Nanobody recognition of a Godonkavirus minor tail protein

The starting design is a nanobody modelled against a minor tail protein from Godonkavirus, possibly a single domain of it.

Target sequence: MIVELNRLDVRYVDDIIEMQGPRWYQDRDGDIWQTRLVDGNVQVRMIRQTGKWYSNDTPWHAISEWLDDSARHRRYAPYVVVRSLPEDTPEWLHTNFRKTIAYLQGE

Starting nanobody: QVQLVESGGGLVQAGGSLRLSCAASGRISSDYYMGWFRQAPGKEREFVAAISLRGGGTYYADSVKGRFTISRDNAKNTVYLQMNSLKPEDTAVYYCAALLPWLGKFYDPLDYDYWGQGTQVTVSS

A model of the two together, with the target as the first chain:
């Protein structure tokens, strides 16, 4: 057994279509993506780009909407699971992040 | 379907100013970034400036910071690029472009889905 930190495992994906939910992912450029589950389907949105946070009304999109954009989104790989709240995260995201981490730890 | 039309290009002496406009028609939502790119002969198209239509945040290439200002007029569905203190190296065809933020990065021309036809800016020394 090399690592017993499976519940806190550092995981990454190479494409948005591989993302799981609920998660926060940081991509190669440091931009942040958020996922959720709606009726078993993963939805995704970018919530931070170039150090600036998006608003709480940013639309969600089903991962299936990006099946044809794989080459574009693989350019931002890897997408690494975020496990600690970024320092300047706006308050409206704090509860969501805590719930996301609780979900990951209860897996 | 989105159509973008640039205007305001022309010939200007070094140190001068010029204001470019990009009028958008069709279904432009507050979710888009609008960006300006430029391409000089023999060079790749490069990022100049972008504005988030939702939050109004602005972004600039280092080579234009402090000299160029991007802005928008929501009522006219138009984005502007105010170019001050122009230099001969600013000579290029300037392109307006639009990007849905969840589909790509505002600084990468390969991610923009809609492009104008460009307007020539020539800065004489």
């Amino acid at each position: 057994m090399i690592v017993e930190l499976n519940r806190l495992d550092v995981r990454y994906v190479d494409d948005i279509i591989e993302m799981q939910g609920p998660r926060w992912y940081q991509d190669r450029d440091g931009d942040i993506w958020q996922t959720r589950l709606v009726d078993g389907n993963v939805q995704v949105r970018m919530i931070r780009q170039t150090g600036k946070w998006y608003s709480n009304d940013t639309p969600w999109h089903a991962i299936s909407e990006w099946l044809d954009d794989s080459a574009r989104h693989r350019r931002y790989a890897p997408y690494v699971v975020v496990r600690s709240l970024p320092e300047d995260t706006p308050e409206w995201l704090h509860t969501n992040f805590r719930k996301t981490i609780a979900y990951l730890q209860g897996e | 379907q989105v159509q973008l039309v640039e205007s305001g290009g022309g010939l200007v002496q070094a140190g001068g100013s010029l204001r470019l406009s990009c009028a958008a028609s069709g279904r432009i939502s507050s979710d888009y970034y609008m960006g300006w790119f430029r391409q000089a002969p023999g060079k790749e198209r490069e990022f100049v400036a972008a504005i988030s239509l939702r939050g109004g945040g602005t972004y600039y290439a280092d080579s234009v910071k402090g000299r160029f200002t991007i802005s928008r007029d929501n009522a006219k569905n138009t984005v502007y690029l105010q170019m001050n203190s122009l230099k001969p190296e600013d000579t290029a065809v300037y392109y307006c472009a639009a990007l849905l933020p969840w589909l790509g990065k505002f600084y990468d021309p390969l991610d923009y889905d809609y492009w104008g036809q460009g307007t020539q800016v020539t800065v004489s020394s």

All structures and binding outcomes here come from computation, not measurement. Residues are numbered sequentially along each chain, without an antibody scheme.

The binder's CDR3 loop makes most of the contacts. Its Trp102 and Leu103 rest against target Trp66, while its Lys105 pairs with target Asp27, Asp29 and Asp31. Binder Asp108, Asp111 and Asp113 face a basic patch formed by target Arg72 and Arg75. CDR1 and CDR2 reach a target loop bearing Lys52, Tyr54 and Pro59. Each trial modifies the incumbent, the best design so far.

1. With G57N/W102P, predicted affinity rises, and both swaps are kept. Binder position 57, in CDR2, has no stable contact before or after. In CDR3, Pro102 retains the tryptophan's contact with target His61, while neighboring Pro101 takes over against target Trp66. Binder Leu103 gains target His61 but loses a backbone hydrogen bond to target Arg72. Consecutive prolines may stiffen the loop usefully, though neither swap is tested alone.

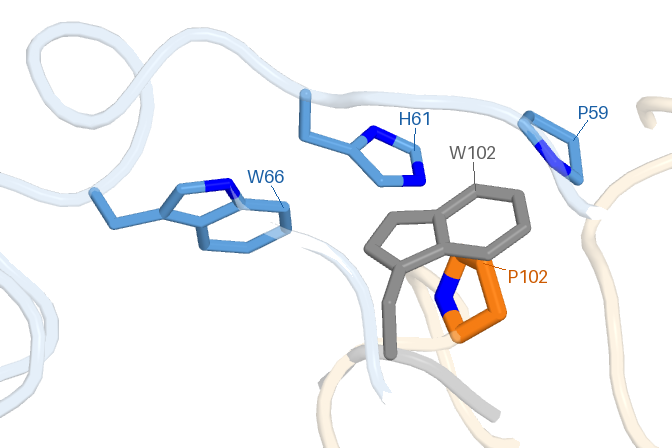
W102P beside target Pro59, His61 and Trp66, with the old side chain gray, the new one orange and target residues blue. In every panel, a dashed line is a polar contact in that particular model; the text counts only contacts that most of the models share.

2. L103T/D111E underperforms the incumbent in silico. Binder Leu103 normally nestles among target Trp33, His61 and Trp66, and binder Asp111 forms salt bridges with target Arg72 and Arg75. The variant cannot be placed reliably. Threonine may be too small and polar for the aromatic pocket, or glutamate too long for the charge network.

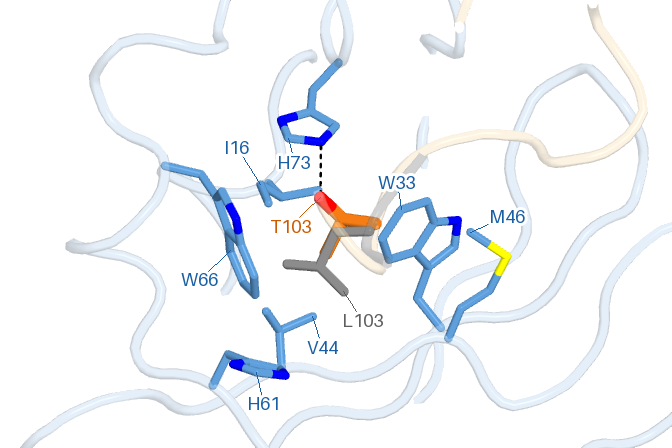
L103T among target Trp33, Val44, His61 and Trp66.

3. P101V/L103Y is predicted to destabilize the complex. Both original residues touch target Trp66, and no dependable pose emerges for their replacements. Valine may loosen the loop, while tyrosine may crowd a pocket that accommodates leucine.

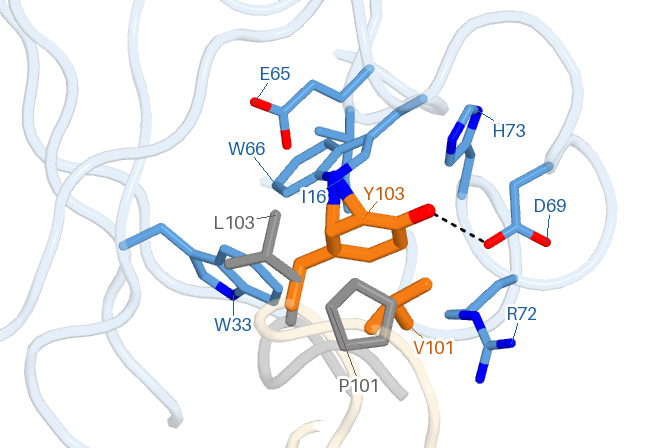
P101V/L103Y near target Trp33, Trp66 and His73.

4. Predicted affinity falls sharply with L103Y/D108F/D111G. Besides replacing the pocket leucine, these swaps remove both carboxylates paired with target Arg75, one of which also engages target Arg72 and Tyr76. The new arrangement is uncertain, but lost charge pairing plausibly explains a steeper fall than in trial 3.

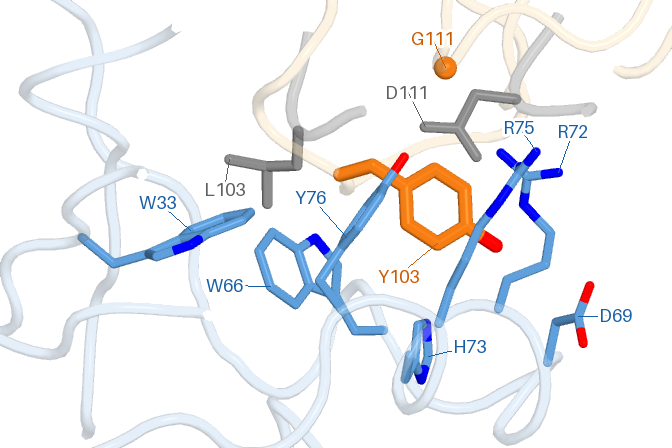
L103Y/D111G with target Trp66, Arg72, Arg75 and Tyr76.

5. K105M/F106N is computed to be strongly unfavorable. In the incumbent, Lys105 meets the target's aspartate cluster and Phe106 lies against target Gln49. The variant has no trustworthy pose. Methionine approximates lysine's shape without its charge, probably leaving the cluster uncompensated, although losing the aromatic ring may also matter.

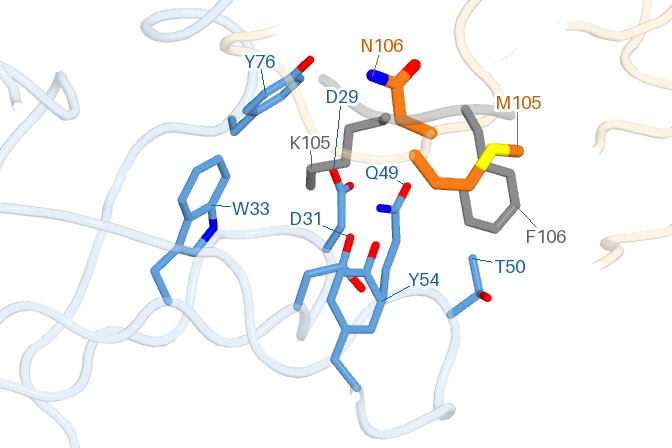
K105M/F106N laid onto the incumbent's pose, near target Asp29, Asp31, Gln49 and Thr50.

6. Y33N/R54S leaves predicted affinity essentially unchanged, and the incumbent stays. Binder Tyr33 hydrogen-bonds to target Tyr54, and binder Arg54 leans on target Pro59; neither shorter replacement holds a lasting contact. These interactions appear to contribute little.

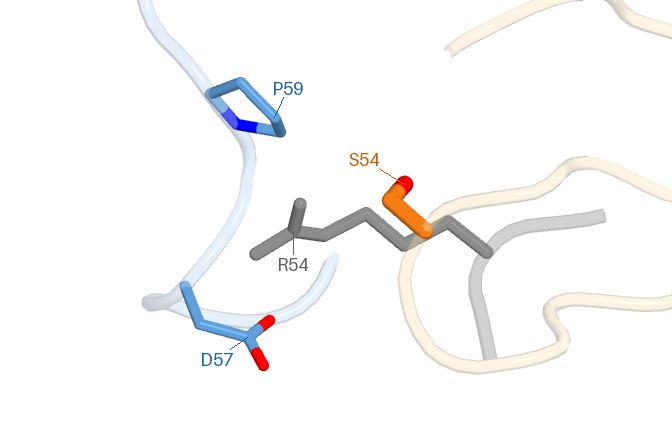
R54S beside target Asp57 and Pro59.

7. The modelled interface improves with G104R/F106Y, which becomes the incumbent. Where binder Gly104 only grazes the surface, arginine forms a salt bridge with target Asp69 and lies against target Arg72, despite their like charges. Binder Tyr106 preserves the contacts with target Gln49 and adds hydrogen bonds to that residue's backbone and to target Thr50. Either swap could supply the gain.

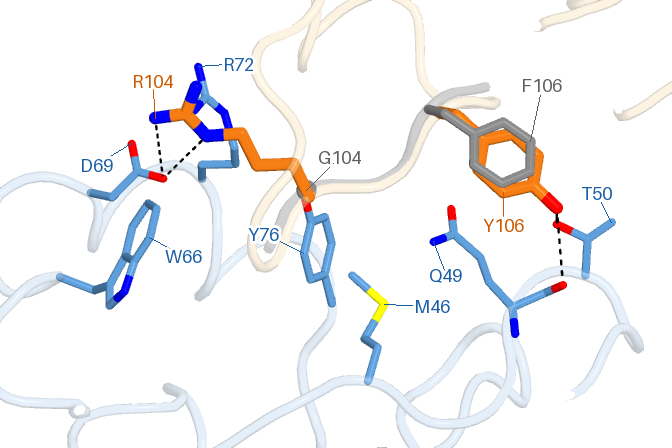
G104R/F106Y with target Gln49, Thr50, Asp69 and Arg72.

8. R104K/D111E underperforms severely in silico. Both swaps conserve charge, yet the model finds no reliable replacement for the pairing of binder Arg104 with target Asp69, or binder Asp111 with the target's arginines. Geometry seems to matter alongside charge. D111E also appears in trial 2, which casts suspicion on it without isolating it.

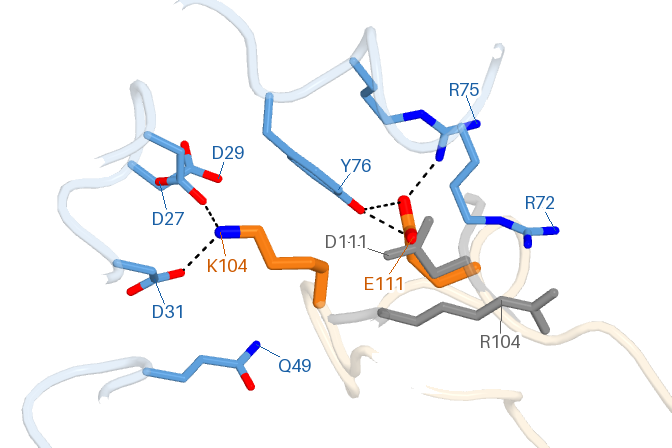
R104K/D111E near target Arg72, Arg75 and Tyr76.

9. With T58D/P102L/L110D, the modelled interface deteriorates. Binder Asp58 adds a salt bridge to target Lys52, and binder Leu102 touches target His61 and Trp66, as the incumbent's proline does. Binder Asp110 scarcely reaches target Arg75, against which leucine packs. Lost packing or a more flexible loop may outweigh the new ion pair.

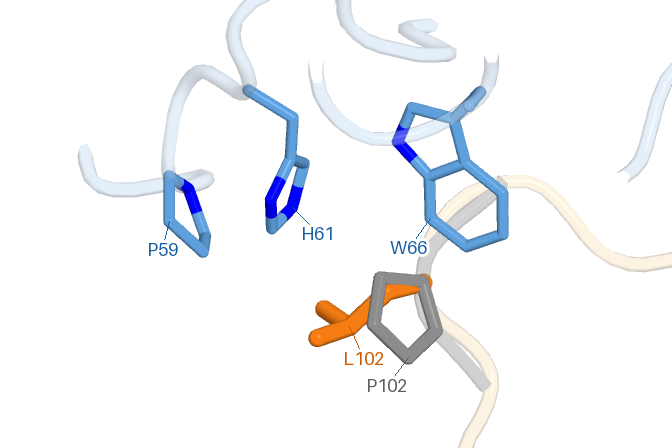
P102L beside target Pro59, His61 and Trp66.

10. Predicted affinity falls with P102W/R104G/Y106F, which restores the starting CDR3. The salt bridge to target Asp69 and the tyrosine's extra hydrogen bonds disappear. Binder Trp102 still covers target His61 and Trp66, but binder Leu103 loses target Trp33, Val44 and His61. The bulky neighbor may keep leucine from seating fully, though the effects cannot be separated.

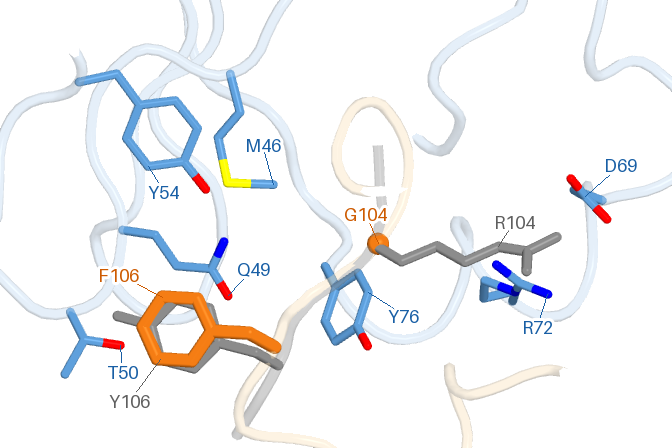
R104G/Y106F with target Gln49, Thr50, Asp69 and Arg72.

11. R104D/Y106R is predicted to destabilize the complex greatly. No credible pose results, so the explanation rests on the old contacts. An acid replaces the partner of target Asp69, inviting repulsion, and a flexible cation replaces the ring lying on target Gln49.

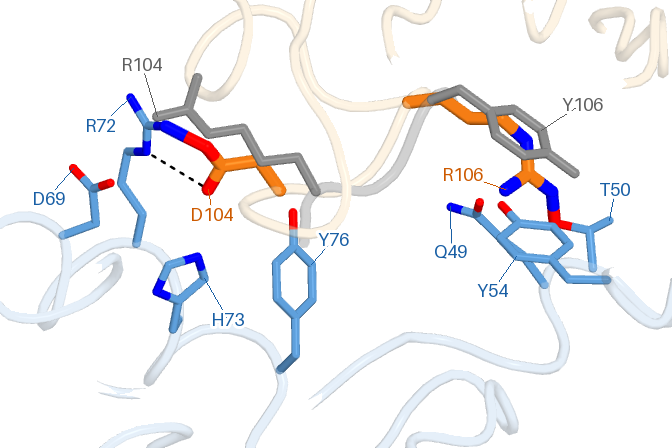
R104D/Y106R near target Gln49, Thr50, Asp69 and Arg72.

12. For L103F/R104G, predicted affinity falls steeply. The incumbent's Leu103 is enclosed by target Trp33, Val44, Arg45, His61 and Trp66, and its Arg104 pairs with target Asp69. The variant's placement is unresolved. Since trial 10 loses that arginine at smaller cost, a poor fit of the rigid phenyl ring is a reasonable inference.

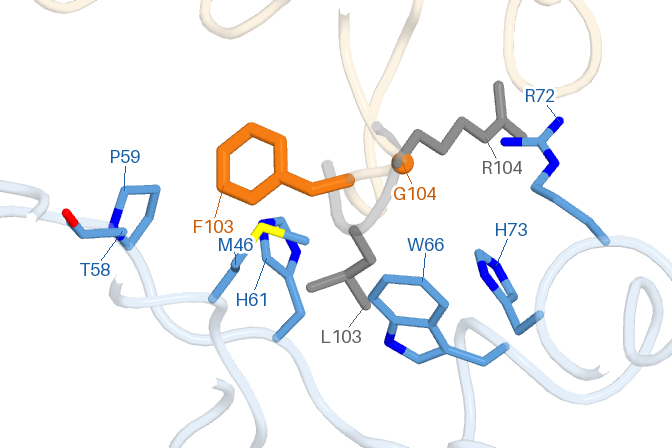
L103F/R104G among target Met46, His61, Trp66 and Arg72.

13. P102F/L103P/R104G is computed to be highly unfavorable. The swaps alter the whole segment facing target His61, Trp66 and Asp69, leaving no well-defined pose. Binder Leu103 makes a backbone hydrogen bond to target His73; proline, with its constrained ring and missing amide hydrogen, could disrupt both that bond and the pocket packing.

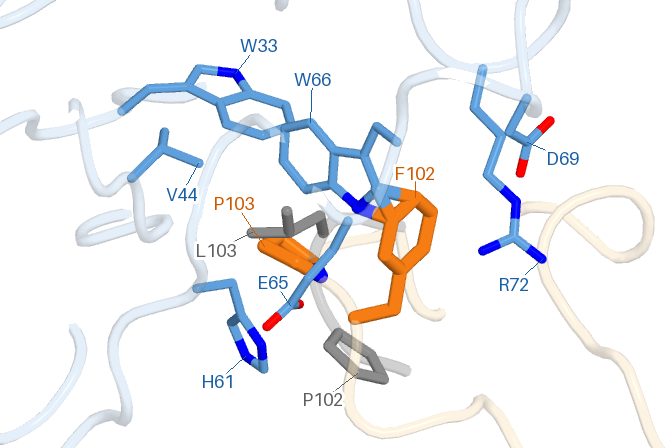
P102F/L103P near target Trp33, Val44, His61 and Trp66.

14. The modelled interface deteriorates drastically with Y106S/L110Q/D113W. The binder gives up its ring against target Gln49, its leucine against target Arg75 and a carboxylate paired with target Arg72. The variant cannot be positioned with confidence, and the damage may be cumulative.

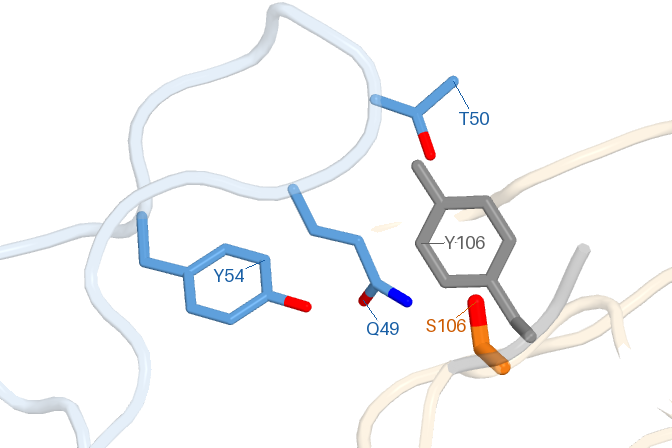
Y106S beside target Gln49, Thr50 and Tyr54.

15. R104G/Y106V underperforms in silico. Binder Gly104 holds no persistent contact, and the pose shifts as binder Val106 engages target Tyr54. New backbone hydrogen bonds form, but binder Thr58 and Tyr59 lose target Lys52, and binder Tyr107 loses target Asp29. An aromatic ring at binder position 106 may help keep both loops in register.

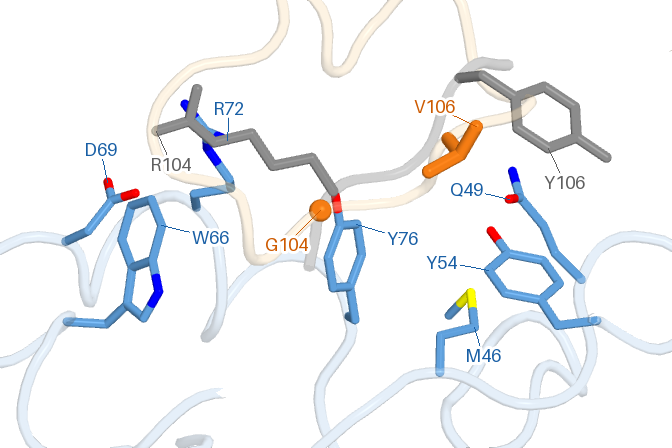
R104G/Y106V with target Gln49, Tyr54, Asp69 and Arg72.

16. Y59W/R104G/Y106F is predicted to stabilize the complex greatly, and the swaps are kept. Binder Trp59 spans target Lys52 and Tyr54, where tyrosine reaches only the lysine. Binder Gly104 trades the arginine's salt bridge for a backbone hydrogen bond to target Gln49, and binder Phe106 rests on target Gln49 and Thr50. This design differs from the trial 1 incumbent only by Y59W, so its advantage over that design belongs to the tryptophan, probably through broader packing.

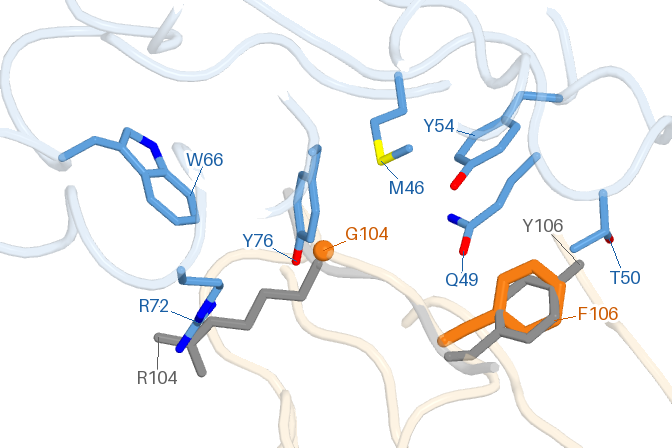
R104G/Y106F near target Met46, Gln49, Thr50 and Tyr54.

The best design overall comes from trial 16. It carries G57N/Y59W/W102P relative to the start, which it far outperforms in silico, and its interface is predicted with confidence. In this model, binder Asn57 also touches target Tyr54 and hydrogen-bonds to target Thr58 and the backbone of target Ser55.

Final nanobody: QVQLVESGGGLVQAGGSLRLSCAASGRISSDYYMGWFRQAPGKEREFVAAISLRGGNTWYADSVKGRFTISRDNAKNTVYLQMNSLKPEDTAVYYCAALLPPLGKFYDPLDYDYWGQGTQVTVSS

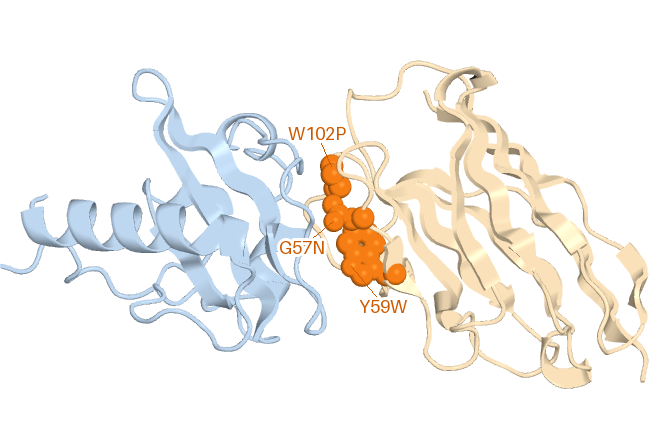
The whole final complex, with the target pale blue, the binder pale orange and side chains that differ from the start as orange spheres.

The predictions favor a CDR3 that complements the target's aromatic pocket and its charged patches. Binder Leu103 supplies a branched aliphatic side chain for the pocket, Lys105 a cation for the aspartate cluster, and Asp108, Asp111 and Asp113 short acids for the arginines. Around this core, they favor prolines at binder positions 101 and 102, phenylalanine or tyrosine at 106, and especially tryptophan at 59, against target Lys52 and Tyr54. Binder position 104 accommodates glycine or arginine, though arginine is untested alongside Trp59, and positions 33 and 54 appear tolerant.

The predictions disfavor binders with threonine, proline or an aromatic ring at 103, a nonaromatic residue at 106, a polar one at 110, aspartate at 104, glutamate at 111, or neutral replacements for the core charges. Because those swaps all come in combinations, each warning is less certain for a single residue than for the variants that contain it.